# A nanobody on the helices of a DUF4296 protein

A tyrosine, with its broad ring and polar tip, sits among charged side chains on a helical face of a DUF4296 domain-containing protein from Flavobacterium. That face is our target, and the binder is a 114-residue nanobody.

Target sequence: MKKIFAFVVLFFAFTMNSFAQQEEVREEIALLAKSDAKEITEYLELGDTELSDFYRLFYYKHDELSKSTNEERKAVISKSVKASIEASITPDKLKKLNTNPKLFKKLTH

Starting nanobody: QVQLVESGGGLVQAGGSLRLSCAASGSTSSIVTMGWYRQAPGKQRELVAAIFYNGVTEYADSVKGRFTLSRDNAKNTVYLQMNSLKPEDTAVYYCNVYNPRDYWGQGTQVTVSS

Co-folded model of the target and the binder:
Amino acid sequence: MKKIFAFVVLFFAFTMNSFAQQEEVREEIALLAKSDAKEITEYLELGDTELSDFYRLFYYKHDELSKSTNEERKAVISKSVKASIEASITPDKLKKLNTNPKLFKKLTH
Amino acid sequence: QVQLVESGGGLVQAGGSLRLSCAASGSTSSIVTMGWYRQAPGKQRELVAAIFYNGVTEYADSVKGRFTLSRDNAKNTVYLQMNSLKPEDTAVYYCNVYNPRDYWGQGTQVTVSS
Repeated sequence: MKKIFAFVVLFFAFTMNSFAQQEEVREEIALLAKSDAKEITEYLELGDTELSDFYRLFYYKHDELSKSTNEERKAVISKSVKASIEASITPDKLKKLNTNPKLFKKLTH
Repeated sequence: QVQLVESGGGLVQAGGSLRLSCAASGSTSSIVTMGWYRQAPGKQRELVAAIFYNGVTEYADSVKGRFTLSRDNAKNTVYLQMNSLKPEDTAVYYCNVYNPRDYWGQGTQVTVSS
């Protein structure tokens, strides 16, 4: 009875710990994506539509980077994210962003 | 969840053309990317082409100028027009959607004979 109960409790605790760890990773990715989206939209004085779209893009960035073990893949992700930022803002906003290369590098990596 | 329906694969001679189709259904309002990967026997799955929600496209270098990815937003469907096919393009082609994780089609075989 005690050993069977201990195995069931250990199995349940193990599965709960695995789900909690996956949720912590997703929560961390969400926080990083929110931070990036907030930073670009505040810097460029963008609205709520852009904030929502950038949140999705940066969630994709952080999720894909966290899964990558290959520097060539990370470079492709960064290039794609940079192209997506450039396509998502007006030319004058892009000019402003290019005057802050530290921010632009942070947002693409 | 997202469900993917692929079509359009088959056997074709070198220099020929095929058009792949992938329709996404389910929770599609927040898709980040749609596109195609491929996997040849004994090789790792590789990106072929992807389109972002804002219309930006990316292509593998090996297919640039030969393959064209397009999207019908009303149908949540992407098409891969594959021209000037080579034996090296022989692979299983997988539709891919990111929302906010990867979803994969079951794959469609493309075989290019010389």

Every structure and binding outcome here is a computer prediction, with nothing measured. Numbering runs sequentially along each chain rather than following an antibody scheme.

The tyrosine is the target's Tyr60, and the nanobody's binding loops (CDR1, CDR2 and CDR3) all touch it. Each mutant is built from the running best, initially the starting design, and compared with it.

## The loops around the target's Arg56 and Tyr60

Problem: Is V56L/Y98F/P100K predicted to strengthen or weaken binding?

Solution: It is predicted to weaken it greatly. Beforehand, the binder's Val56 touches target Ala83, its Pro100 rests on target Tyr59, and its Tyr98 hydrogen-bonds to target Asp63. Phenylalanine lacks the hydroxyl for that bond, but the mutant cannot be placed reliably, and no single substitution can be blamed.

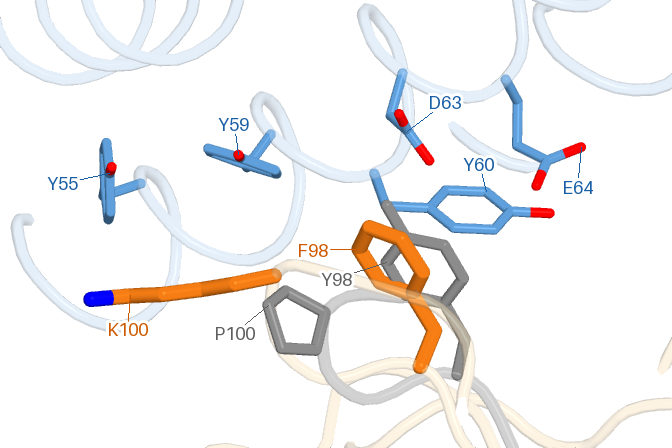
Y98F/P100K near target Tyr59, Tyr60 and Asp63, with old side chains in gray, new ones in orange and target residues in blue. These views use one predicted model apiece and draw its polar contacts as dashes; the text follows the consensus of the predictions, so the two can differ.

Problem: Is the nanobody a worse binder after S30F/I31Q/D102T?

Solution: Yes, it is predicted to bind far worse. The binder's Ser30 originally makes a backbone hydrogen bond to target Arg56, which binder Ile31 only grazes. Its Asp102 forms a salt bridge with target Lys67, something neutral threonine cannot do. No dependable structure emerges to show which change matters.

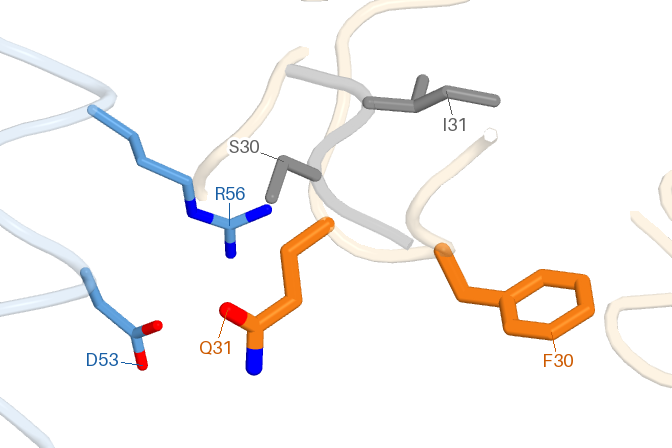
S30F/I31Q laid onto the earlier pose, beside target Asp53 and Arg56.

Problem: Will the target be bound less tightly after Y53R?

Solution: Yes, less tightly, by prediction. The binder's Tyr53 lies against target Asp53 and Leu57 and hydrogen-bonds to that aspartate's backbone. Arginine trades this for a salt bridge to the aspartate, but brings positive charge close to target Arg56, which loses its bond to binder Ser30. Lost packing and repulsion probably outweigh the new pairing.

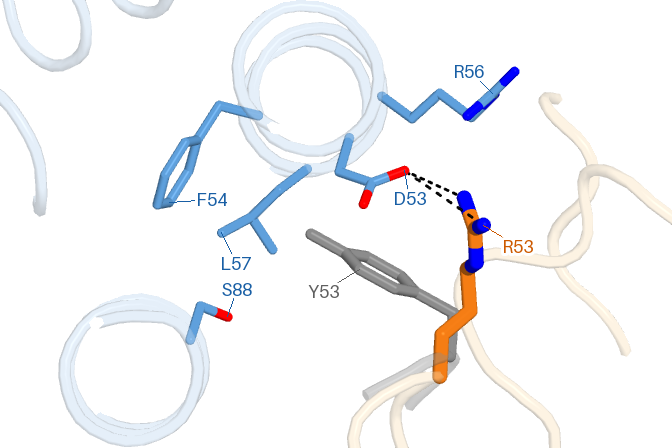
Y53R among target Asp53, Arg56 and Leu57.

Problem: Should we expect I31L/V32P/P100I to strengthen or weaken binding?

Solution: Predicted binding is much weaker. The binder's Val32 normally nestles against target Arg56 and Tyr60. Adding a proline to one loop and removing one from another could reshape both, though without a trustworthy pose this remains a guess.

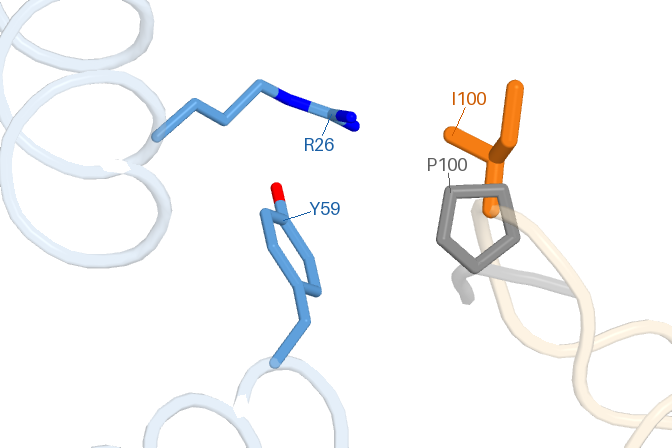
P100I laid onto the earlier pose, near target Arg26 and Tyr59.

Problem: Does S29E make a worse binder than the running best?

Solution: No, it is predicted to bind about the same, and it is not kept. The binder's Ser29 only brushes target Arg56, and glutamate finds no lasting partner. Although binder Tyr53 slips off target Leu57, position 29 itself appears peripheral.

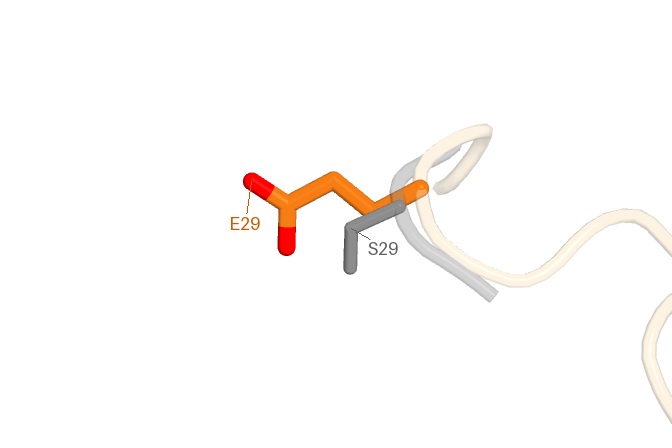
S29E, with no target residue close enough to draw.

Problem: Will the target be held less tightly after S30A/I31T/Y53H?

Solution: Yes, far less tightly in the prediction, with no reliable pose. The substitutions alter the loop beside target Arg56 and shrink the ring lying against target Asp53 and Leu57, but their effects cannot be separated.

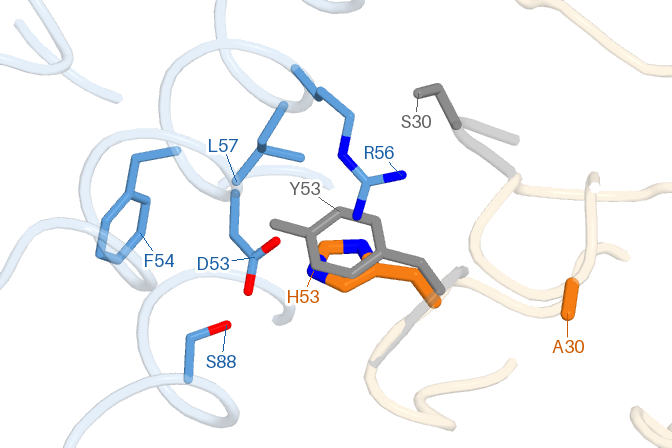
S30A/Y53H laid onto the earlier pose, near target Asp53, Arg56 and Leu57.

Problem: Is Y98E predicted to strengthen or weaken binding?

Solution: It is predicted to weaken it sharply. The binder's Tyr98 leans on target Tyr60 and hydrogen-bonds to target Asp63. The mutant has no convincing placement, but a likely explanation is that glutamate removes the ring and brings negative charge toward the target's acidic Asp63 and Glu64.

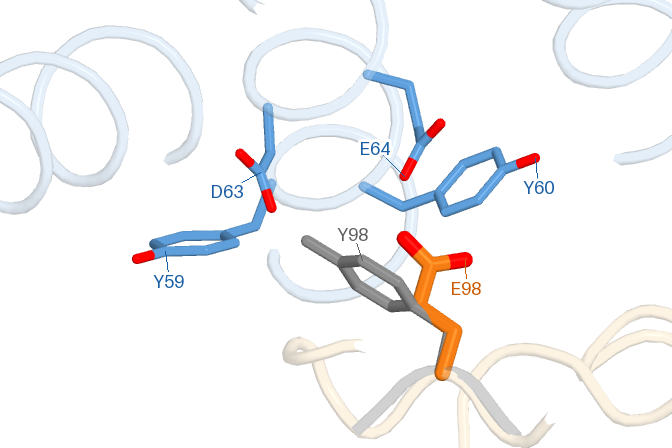
Y98E laid onto the earlier pose, facing target Tyr60, Asp63 and Glu64.

## The rim, from the target's Tyr55 to Ala83

Problem: Is the nanobody a worse binder after S30D/V56A/P100F?

Solution: No, it is predicted to bind far better, and it becomes the running best. Where binder Pro100 reaches only target Tyr59, phenylalanine spreads across target Tyr55, Arg56 and Tyr59, and its backbone bonds to target Arg26. A large ring plausibly suits this aromatic patch, though the gain belongs to the whole set. Binder Asp30 keeps the backbone bond to target Arg56, and binder Ala56 touches target Ser84 instead of Ala83.

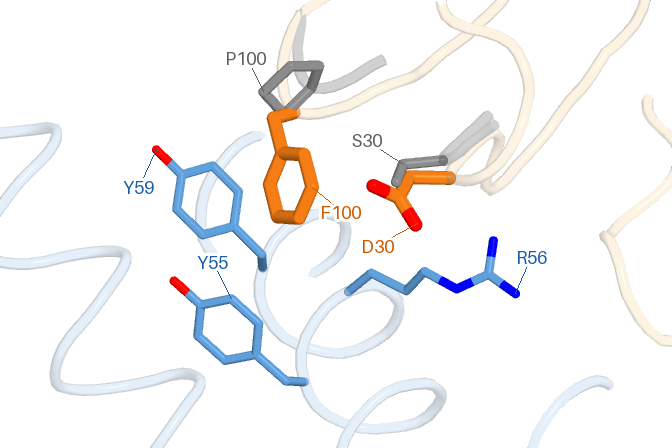
S30D/P100F with target Tyr55, Arg56 and Tyr59.

Problem: Will the target be bound less tightly after the reversion D30S?

Solution: Yes, the computed binding is much looser, so binder Asp30 stays. Serine here loses the backbone bond to target Arg56, and binder Val32 leaves target Leu57. This isolates a contribution from the aspartate, perhaps through attraction to the nearby arginine.

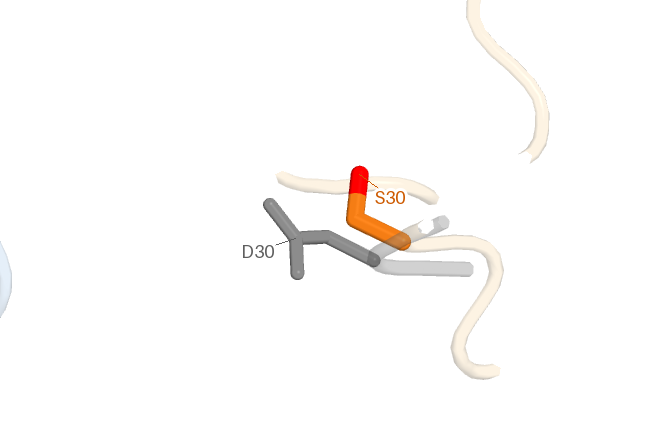
D30S, with the old binder laid onto the new pose and no target residue close enough to draw.

Problem: Does R101K strengthen or weaken predicted binding?

Solution: Neither; predicted binding stays about the same, and arginine remains. Both positive side chains merely skim target Asp63. A new contact between binder Tyr37 and target Arg73 brings no clear benefit.

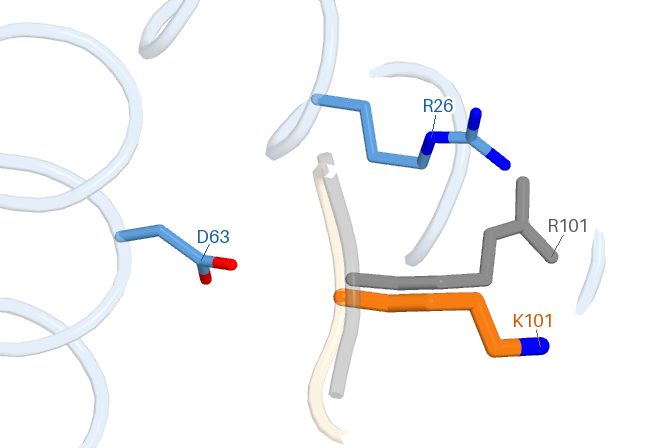
R101K near target Arg26 and Asp63.

Problem: Is the nanobody a worse binder after the reversion A56V?

Solution: No, it is predicted to bind better, and this is the new running best. Binder Val56 returns to target Ala83, and binder Glu58 now touches and hydrogen-bonds to target Ser80. Some contacts go, including binder Asp30's backbone bond to target Arg56. Valine may fill this edge better than alanine, which was apparently a passenger in the earlier gain.

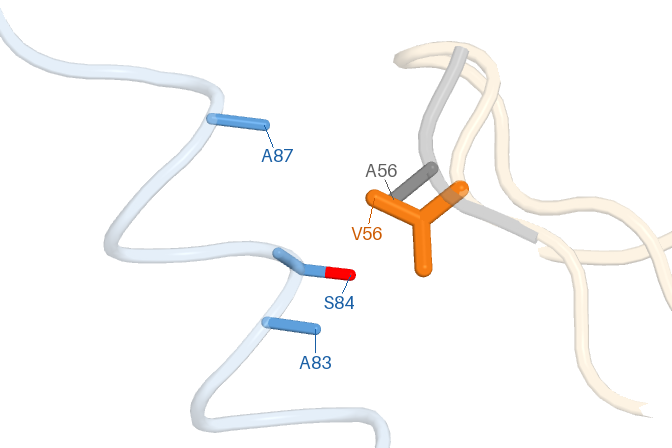
A56V beside target Ala83, Ser84 and Ala87.

## The aromatic center and the target's serines

Problem: Will the target be held less tightly after T33Y/F52T/Y53M?

Solution: Yes, far less tightly, as modelled. Binder position 33 still touches target Tyr60, but threonine gives up binder Phe52's contacts with target Leu57, Tyr60 and Ser80. Methionine stays against target Asp53 without the hydrogen bond. A new salt bridge from binder Asp30 to target Arg56 seems poor compensation for the missing rings.

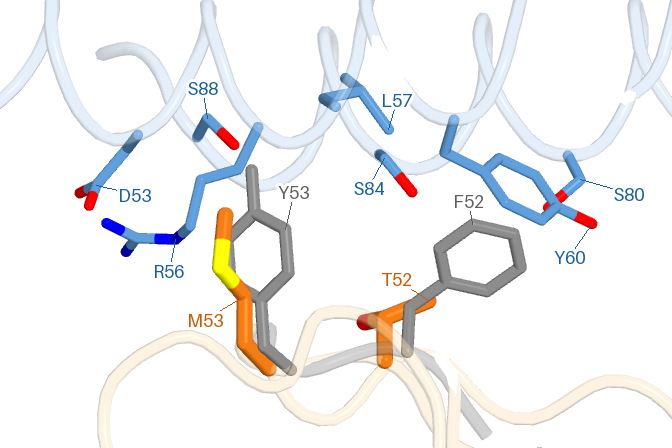
F52T/Y53M facing target Asp53, Leu57, Tyr60 and Ser80.

Problem: Is V32F/N54L/F100Y predicted to strengthen or weaken binding?

Solution: It is predicted to weaken it. Leucine cannot make binder Asn54's hydrogen bonds to target Ser88 and the backbone of target Ser84. Binder Tyr100 keeps only target Tyr59 from its patch. Binder Phe32 reaches target Leu57, but binder Phe52 loses that contact, which suggests crowding.

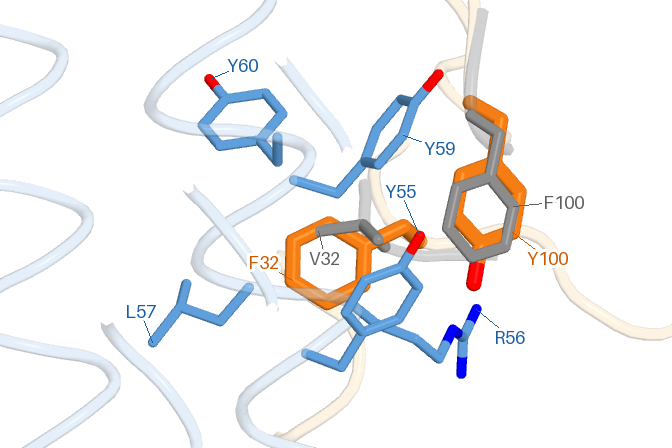
V32F/F100Y with target Tyr55, Arg56, Leu57, Tyr59 and Tyr60.

Problem: Does T33L/F100L/D102E make a worse binder than the running best?

Solution: Yes, a far worse one, by prediction. Binder Leu33 still meets target Tyr60, and binder Glu102 retains the salt bridge to target Lys67. Binder Leu100, however, loses target Tyr55 and Arg56. That makes the missing ring a suspect, although hydrogen bonds from binder Ile31 and Tyr53 also disappear.

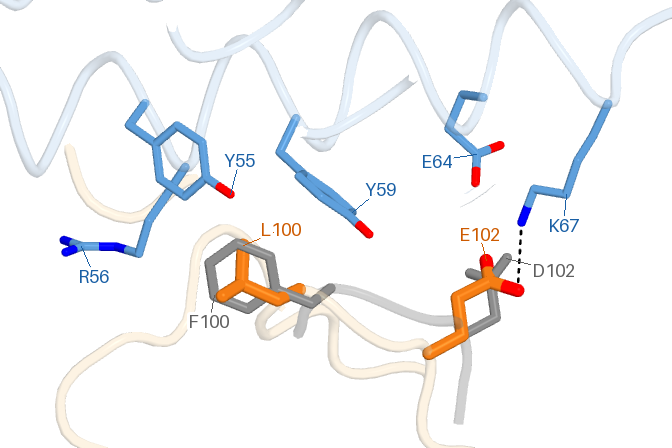
F100L/D102E near target Tyr55, Arg56, Tyr59 and Lys67.

Problem: Will the target be bound less tightly after V32L?

Solution: Yes, predicted binding falls steeply. Leucine keeps valine's contacts with target Arg56 and Tyr60 and adds target Leu57. Meanwhile, binder Thr33 leaves target Tyr60, binder Tyr53 loses its hydrogen bond, and binder Asn54 no longer rests against target Ser84. The space seems fitted to valine, so a little extra bulk may displace the neighbors.

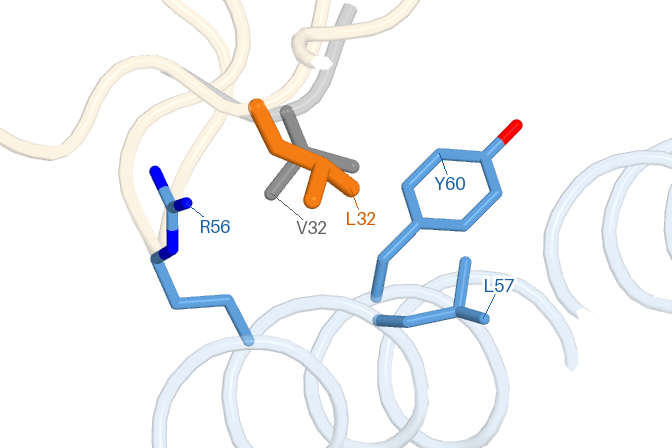
V32L against target Arg56, Leu57 and Tyr60.

Problem: Should Y53R/F100L/D102E strengthen or weaken binding?

Solution: It is expected to weaken it greatly. Salt bridges link binder Arg53 to target Asp53, binder Asp30 to target Arg56 and, as with the old aspartate, binder Glu102 to target Lys67. Yet the rings at binder positions 53 and 100 are gone, along with much of their packing. Charge pairing appears unable to replace that fit.

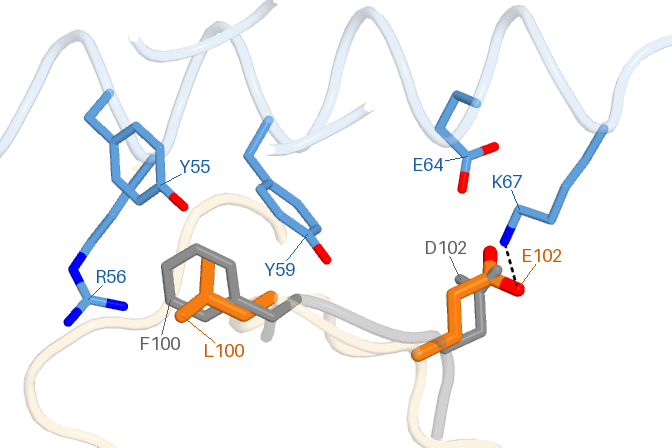
F100L/D102E beside target Tyr55, Tyr59, Glu64 and Lys67.

Problem: Is the nanobody a worse binder after S29L/V32I/N54G?

Solution: Yes, it is predicted to bind far worse. Binder Leu29 stays marginal and binder Ile32 keeps valine's partners, while binder Gly54 loses hold of target Ser84 and Ser88. The lost hydrogen bonds are a plausible cause, but extra bulk at position 32 may also contribute.

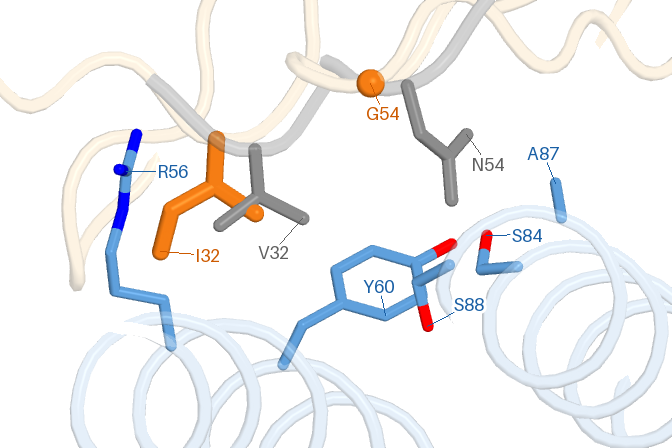
V32I/N54G with target Arg56, Tyr60, Ser84 and Ser88.

## The whole interface

The overall best design carries S30D/P100F and is predicted to bind far better than the start, with a confidently modelled interface.

Final nanobody: QVQLVESGGGLVQAGGSLRLSCAASGSTSDIVTMGWYRQAPGKQRELVAAIFYNGVTEYADSVKGRFTLSRDNAKNTVYLQMNSLKPEDTAVYYCNVYNFRDYWGQGTQVTVSS

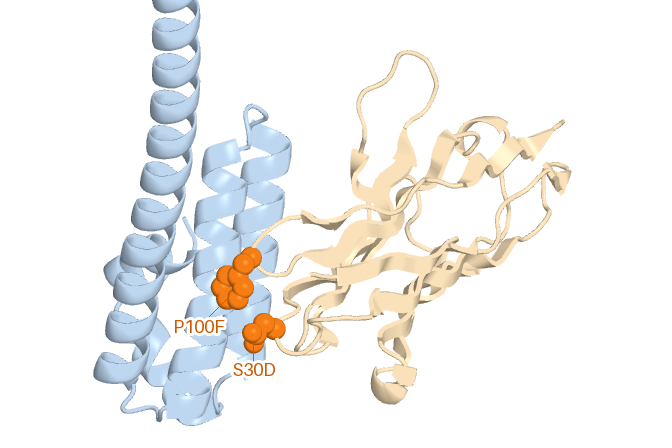
The final complex, with the target in pale blue, the binder in pale orange and the S30D/P100F side chains as orange spheres.

The predictions favor a binder that lays aromatic rings across these helices. Its Phe52 and Tyr98 meet target Tyr60, its Tyr53 covers target Asp53 and Arg56, and its Phe100 spans target Tyr55, Arg56 and Tyr59. Single substitutions support the two tyrosines, while the evidence for the phenylalanines comes from combined changes.

Around the rings, they favor valine at binder positions 32 and 56 and aspartate at 30, although the final contacts do not explain the aspartate's benefit. Polar partners complete the modelled interface: binder Asn54 with target Ser84 and Ser88, binder Glu58 with target Ser80, and binder Asp102 with target Lys67.

They argue against enlarging binder Val32, putting an acid at binder position 98, or trading a well-seated ring for a salt bridge. On this surface, a new contact has to be weighed against what its neighbors lose.